# Designing a minibinder against HypA

A phenylalanine on a loop of the bacterial hydrogenase maturation factor HypA offers a binder a broad, greasy ring to cover. The starting 83-residue minibinder sets its two helices around that ring and pairs its first strand with a target strand. Every structure and outcome here is a computed prediction, and none comes from a binding experiment.

Target: MHETALMTNLLAIVERAARDGGGGAVRVVHARIGEFAGVNVEALRFAFEALSPGTAAAGGRLECEIVPLRLRCRSCGADGPSSEFVLACGACGSTDMEIVGGREMEVDYILTDDEPPESGAGR

Starting binder: GLYRYGPRPREMTPEERRADRERMLELLKQRWIERNGVDPSEDPAGWERYLRAAKKLVDDYLARNPAGNYYLEDNYELERARQ

Each variant mutates the incumbent, the best binder so far, and is compared with it.

## The paired strand and the helical face

The first variant changes Y to L at position 5, P to M at position 7 and V to I at position 38. Binder Y5 touches target I13 and A17, P7 touches target E106, and V38 has no lasting contact. The set is predicted to be beneficial and becomes the incumbent. L5 packs against target A17, V107, Y109 and I110 and hydrogen-bonds backbone to backbone with D108. M7 keeps E106, and I38 stays unengaged. Better strand pairing is a plausible cause, though no mutation is isolated.

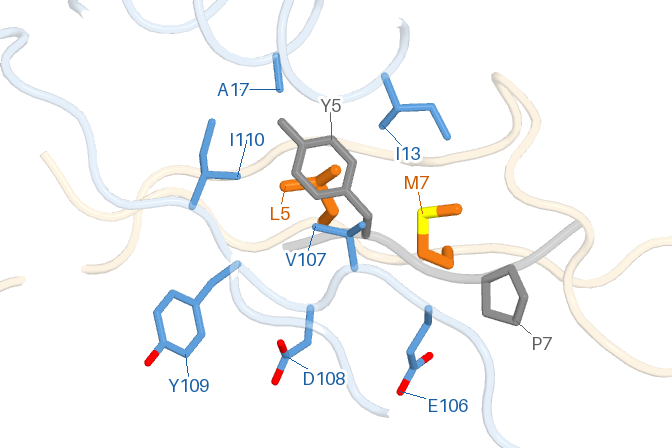
Y to L at position 5 and P to M at position 7, with old side chains gray, new ones orange and target residues, including A17 and E106 to I110, blue. Only one of the repeated predictions is pictured each time, with dashes for its possible hydrogen bonds; the text follows the consensus of the predictions, so the two can differ.

Binder L57 rests on target L71, M97, E98 and I99. Changing L to I at position 57 is predicted to be neutral, so the incumbent stays. Isoleucine keeps M97 and I99 and trades the others for L87, suggesting that this hydrophobic patch accepts either aliphatic shape.

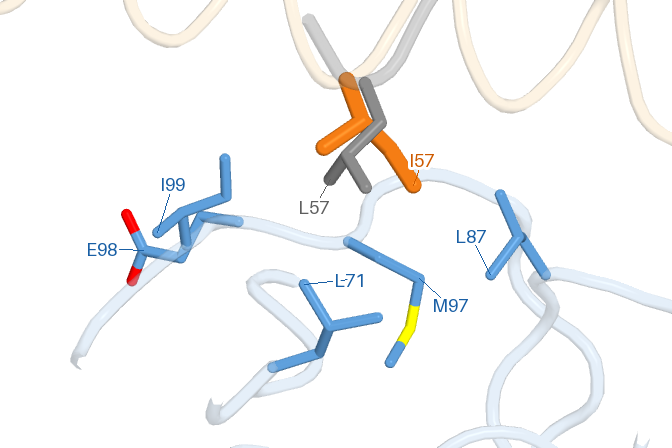
L to I at position 57, beside target L71, L87, M97 and I99.

Next come L to M at position 27, Y to Q at position 76 and L to A at position 78. The old residues touch, respectively, target F36, target I13 and R16, and target A17 and D20. The predicted effect is neutral. M27 still covers F36, while Q76 and A78 let go of the target helix. That packing seems dispensable here, or is offset by new contacts from the binder's first strand and the loop after it.

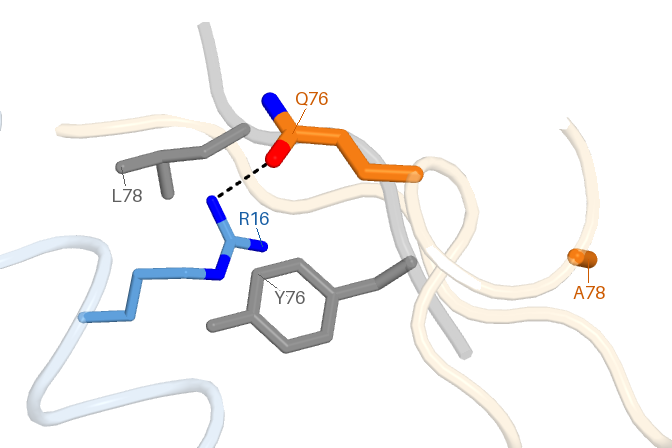
Y to Q at position 76 and L to A at position 78 near target R16, with the old binder overlaid on the new pose.

Binder R64 lies against target R74, pairing two positive charges. R to K at position 64 is also predicted to be neutral. Lysine loses the packing but remains close, so any repulsion probably persists.

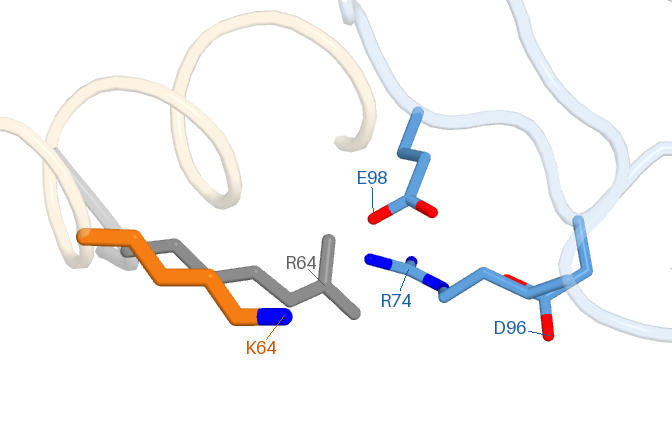
R to K at position 64, near target R74, D96 and E98.

## The rim and the target's phenylalanines

Y to W at position 70 replaces a binder loop residue that touches target M105 and E106. The prediction is neutral. The larger ring keeps M105 and reaches target H2 and L6, apparently exchanging one set of contacts for another of similar worth.

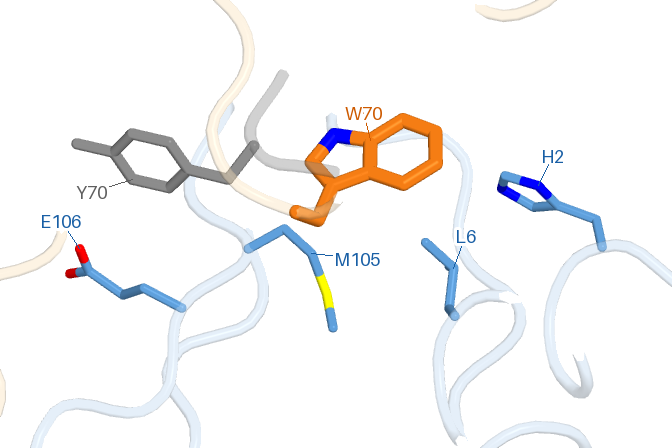
Y to W at position 70, among target H2, L6, M105 and E106.

Binder R4 only grazes target D108 and Y109. R to P at position 4 is predicted to make no difference. Proline grazes the same residues, and although it lacks a backbone NH, the pairing presumably does not need one here.

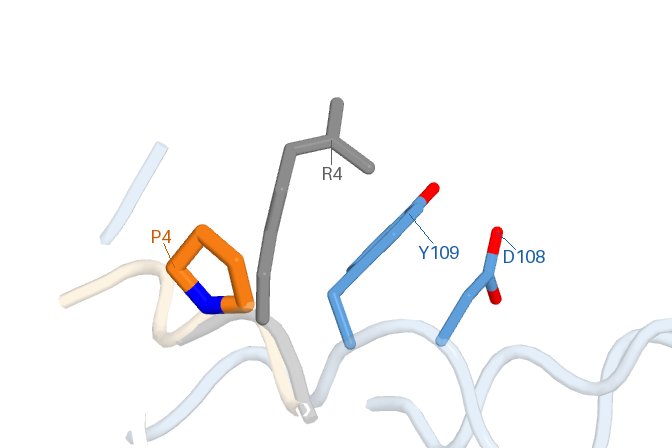
R to P at position 4, beside target D108 and Y109.

R to A at position 31 removes the binder side chain that forms a salt bridge with target E35. This single mutation is predicted to be beneficial and is carried forward. A31 packs on target F85, binder L28 joins it, and binder R35 hydrogen-bonds to the backbone of target E84, while binder W32 and N36 leave F85. A small nonpolar residue likely lets the ring settle against the helix, outweighing the salt bridge.

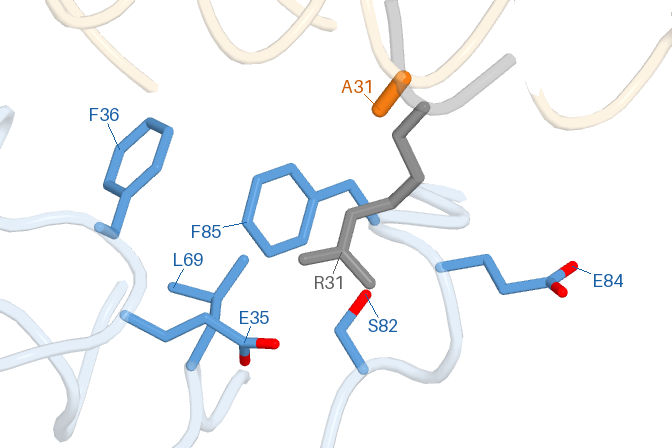
R to A at position 31, with target E35, F36, E84 and F85.

The next variant combines A to V at position 54, Y to L at position 70 and R to Y at position 80. In the new incumbent, A54 brushes target L87, Y70 brushes target H2, and R80 forms a salt bridge with target D114. Together the mutations are predicted to be deleterious. V54 packs on target L87, L70 on A37 and M105, and Y80 on G21. That packing may not repay the loss of the salt bridge and of binder Y50's hydrogen bond to the target F85 backbone.

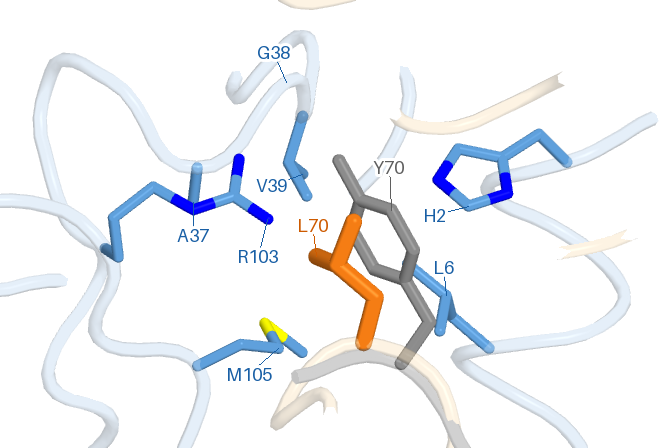
Y to L at position 70, near target H2, A37 and M105.

## The strand edge and its surroundings

Binder Y3 pairs with the backbone of target I110, packs on G21, T112 and D114, and hydrogen-bonds to D114 and the G21 backbone. R4 and Y70 touch the target only lightly. Changing Y to F at position 3, R to G at position 4 and Y to L at position 70 is predicted to be deleterious. The binder shifts, none of the new residues holds a contact, and binder G1 and L2 lose target T112 and Y109. The missing hydroxyl or the flexible glycine could loosen the strand.

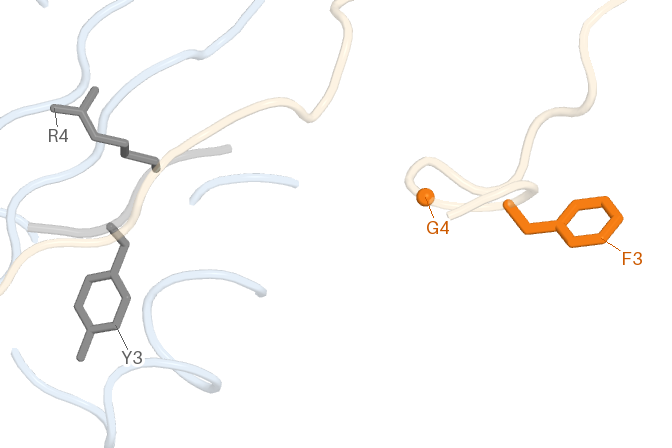
Y to F at position 3 and R to G at position 4, with the old binder overlaid on the new pose and no target residue near enough to draw.

Another variant carries L to I at position 2, Q to E at position 30 and K to R at position 56. Binder L2 touches target Y109, Q30 has no stable partner, and K56 forms a salt bridge with target D96. It is predicted to be neutral. I2 and R56 preserve those interactions and E30 stays free, as might be expected of conservative swaps.

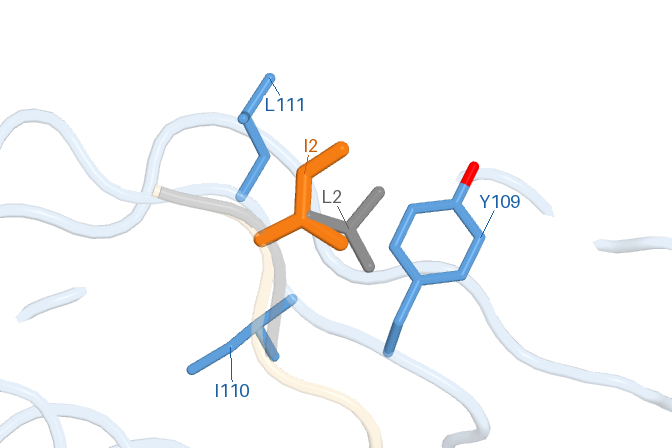
L to I at position 2, beside target Y109, I110 and L111.

L to I at position 2 and K to R at position 56, the partners of target Y109 and D96, now come with L to Y at position 62, where the leucine makes no regular contact. This combination is predicted to be deleterious. I2 keeps Y109, Y62 skims target R103, and R56 hydrogen-bonds to target T95 instead of pairing with D96. Since the shared mutations are tolerated in the previous variant, the bulky tyrosine is the likeliest cause.

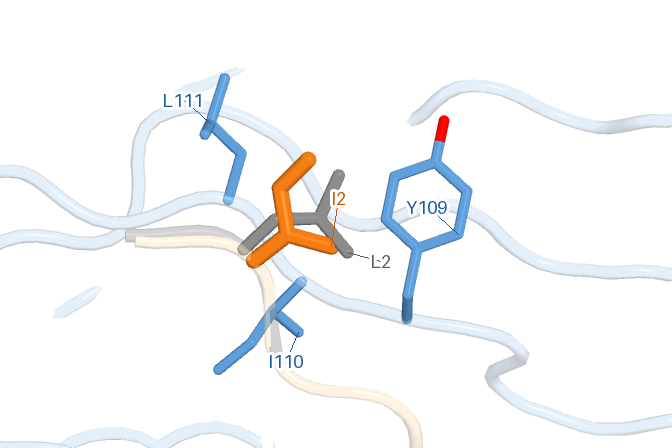
L to I at position 2 in this combination, with target Y109 to L111.

Binder E73 makes glancing contact with target I13. For E to S at position 73, the predicted result is neutral. Serine is equally peripheral, so this side chain probably contributes little.

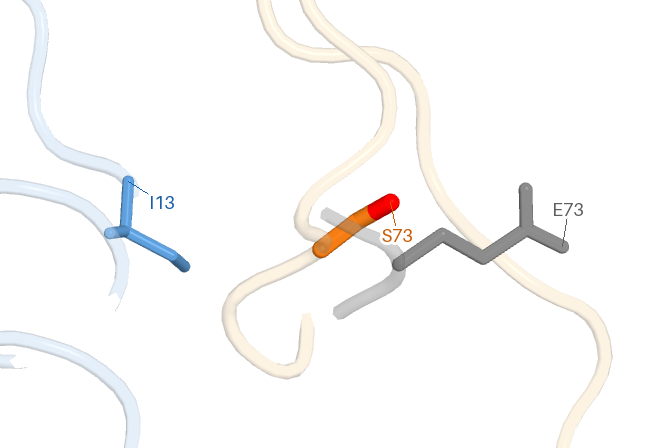
E to S at position 73, near target I13.

M to I at position 7, A to G at position 31 and R to A at position 80 are tried together. M7 packs on target I13, E106 and V107, A31 sits on target F85, and R80 pairs with target D114. The prediction is deleterious. I7 just reaches V107, G31 only brushes target E84 and F85, and A80 touches nothing consistently. Each mutation gives up contact, so any could contribute.

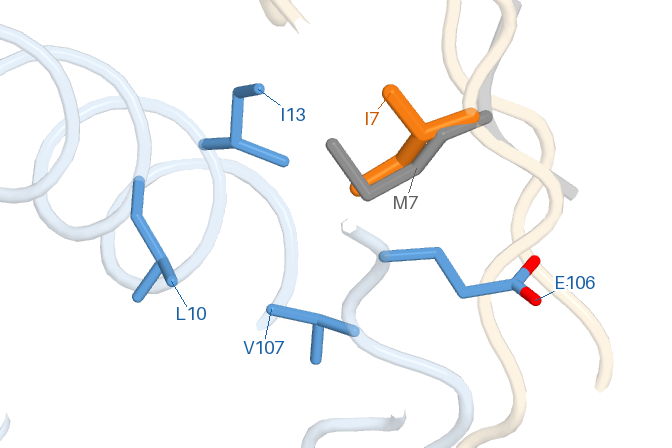
M to I at position 7, among target L10, I13, E106 and V107.

Next are R to N at position 4, L to Q at position 5 and A to P at position 53. R4 skims the target strand, L5 pairs and packs with it, and A53 touches target L87 and T95. These mutations are predicted to be deleterious. The binder moves, N4 and Q5 disengage, and P53 retains only T95. Polar glutamine probably suits the hydrophobic seat of L5 poorly, and proline may distort the binder's second helix.

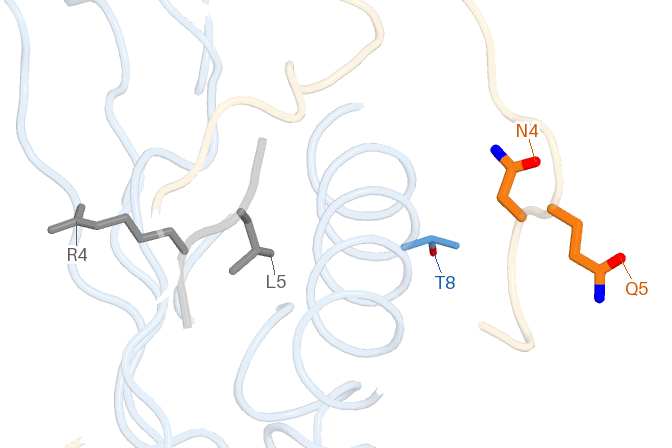
L to Q at position 5 and R to N at position 4 near target T8, with the old binder overlaid on the new pose.

## The binder's helices and C-terminal segment

Binder L57 occupies the patch around target M97, and L78 touches target A17 and D20. Binder Y76 packs on target I13, R16 and A17, now with hydrogen bonds to D20 and the A17 backbone. Changing L to Y at position 57, Y to F at position 76 and L to R at position 78 is predicted to be strongly deleterious. Y57 touches target L87, M97 and I99, F76 loses the hydrogen bonds, and R78 hardly engages. Binder Y50, A53 and K56 also lose contacts, hinting that the ring at 57 crowds its patch.

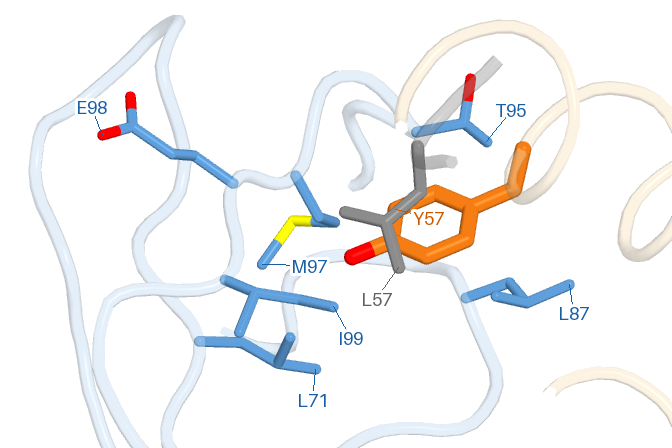
L to Y at position 57, among target L71, L87, M97 and I99.

A to G at position 31, L to R at position 72 and Y to F at position 76 alter residues that respectively cover target F85, graze target I13 and bond to the target helix. The predicted effect is severely deleterious. G31 leaves F85, R72 still only grazes I13, and F76 packs without hydrogen bonds. Binder R35 and Y50 lose their bonds to the target loop's backbone. Glycine may unsettle that region. The lost hydroxyl may matter too, although glutamine at 76 is tolerated in an earlier background.

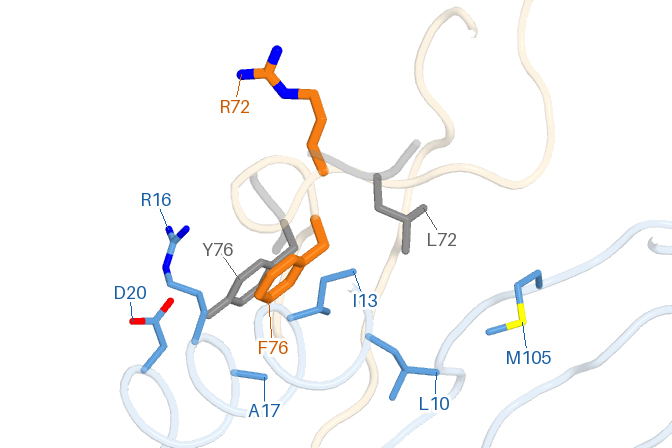
Y to F at position 76 and L to R at position 72, near target I13, R16, A17 and D20.

Another set changes D to Q at position 20, R to Y at position 35 and R to F at position 82. Binder D20 forms a salt bridge with target R103, R35 bonds to the target E84 backbone and packs on E84 and V86, and R82 is unengaged. It is predicted to be highly deleterious. Q20 instead bonds to the target A37 backbone, Y35 only brushes E84, and F82 finds no partner. Losing both polar anchors is a reasonable explanation.

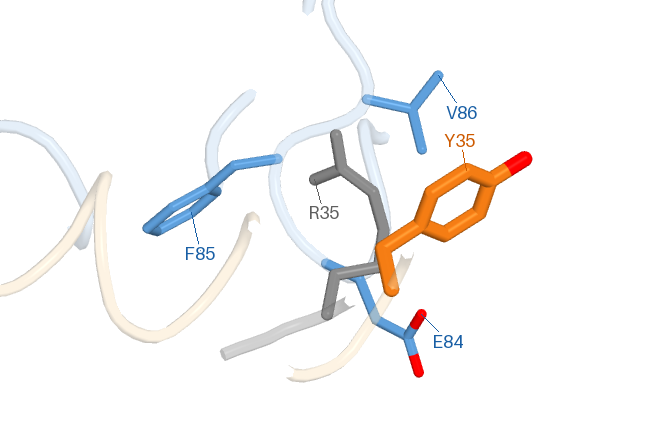
R to Y at position 35, beside target E84, F85 and V86.

L to F at position 5, K to A at position 56 and L to F at position 78 replace residues touching, in turn, the target strand, target D96, and target A17 and D20. The variant is predicted to be deleterious. F5 keeps the backbone pairing and adds target I13, F78 adds target G21, and A56 abandons D96. The lost salt bridge or crowding by the rings may outweigh the extra packing.

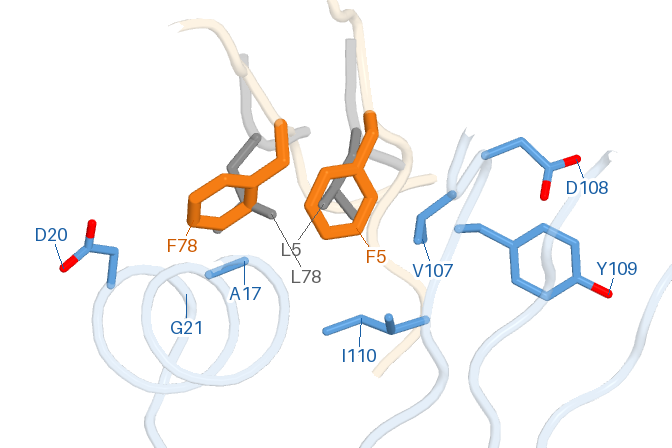
L to F at positions 5 and 78, with target A17, D20, G21 and V107 to I110.

## What the predictions favor

The best design carries L5, M7, A31 and I38. It is predicted to bind far better than the starting binder, with a confidently modelled interface.

Final binder: GLYRLGMRPREMTPEERRADRERMLELLKQAWIERNGIDPSEDPAGWERYLRAAKKLVDDYLARNPAGNYYLEDNYELERARQ

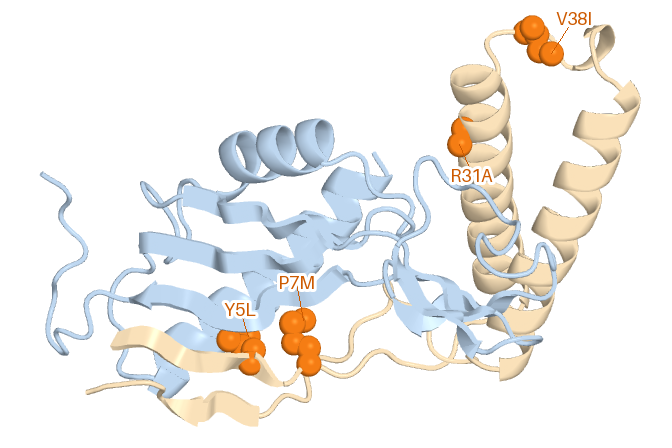
The final complex, with the target pale blue, the binder pale orange and side chains that differ from the start as orange spheres.

The predictions favor a binder strand paired with target D108, I110 and T112, with tyrosine at position 3, leucine at 5 and methionine just beyond at 7. Nonpolar binder residues 24, 27 and 28 cover target F36. The clearest lesson from a single mutation is that target F85 prefers alanine to arginine at binder position 31. Leucine or isoleucine suits position 57, against target M97 and I99.

Around this packing, the predictions favor keeping binder D20 opposite target R103, a positive residue at 56 opposite target D96, and binder R80 opposite target D114. Binder R35 and Y50 hold the target loop's backbone, and Y76 lies along the target helix.

Binder positions 4, 64 and 73 tolerate the single swaps tried. The mutations to avoid, all judged only in combinations, include glycine at 31, glutamine at 5, proline at 53, phenylalanine at 3 or 76, and aromatic rings at 5, 35, 57 or 62.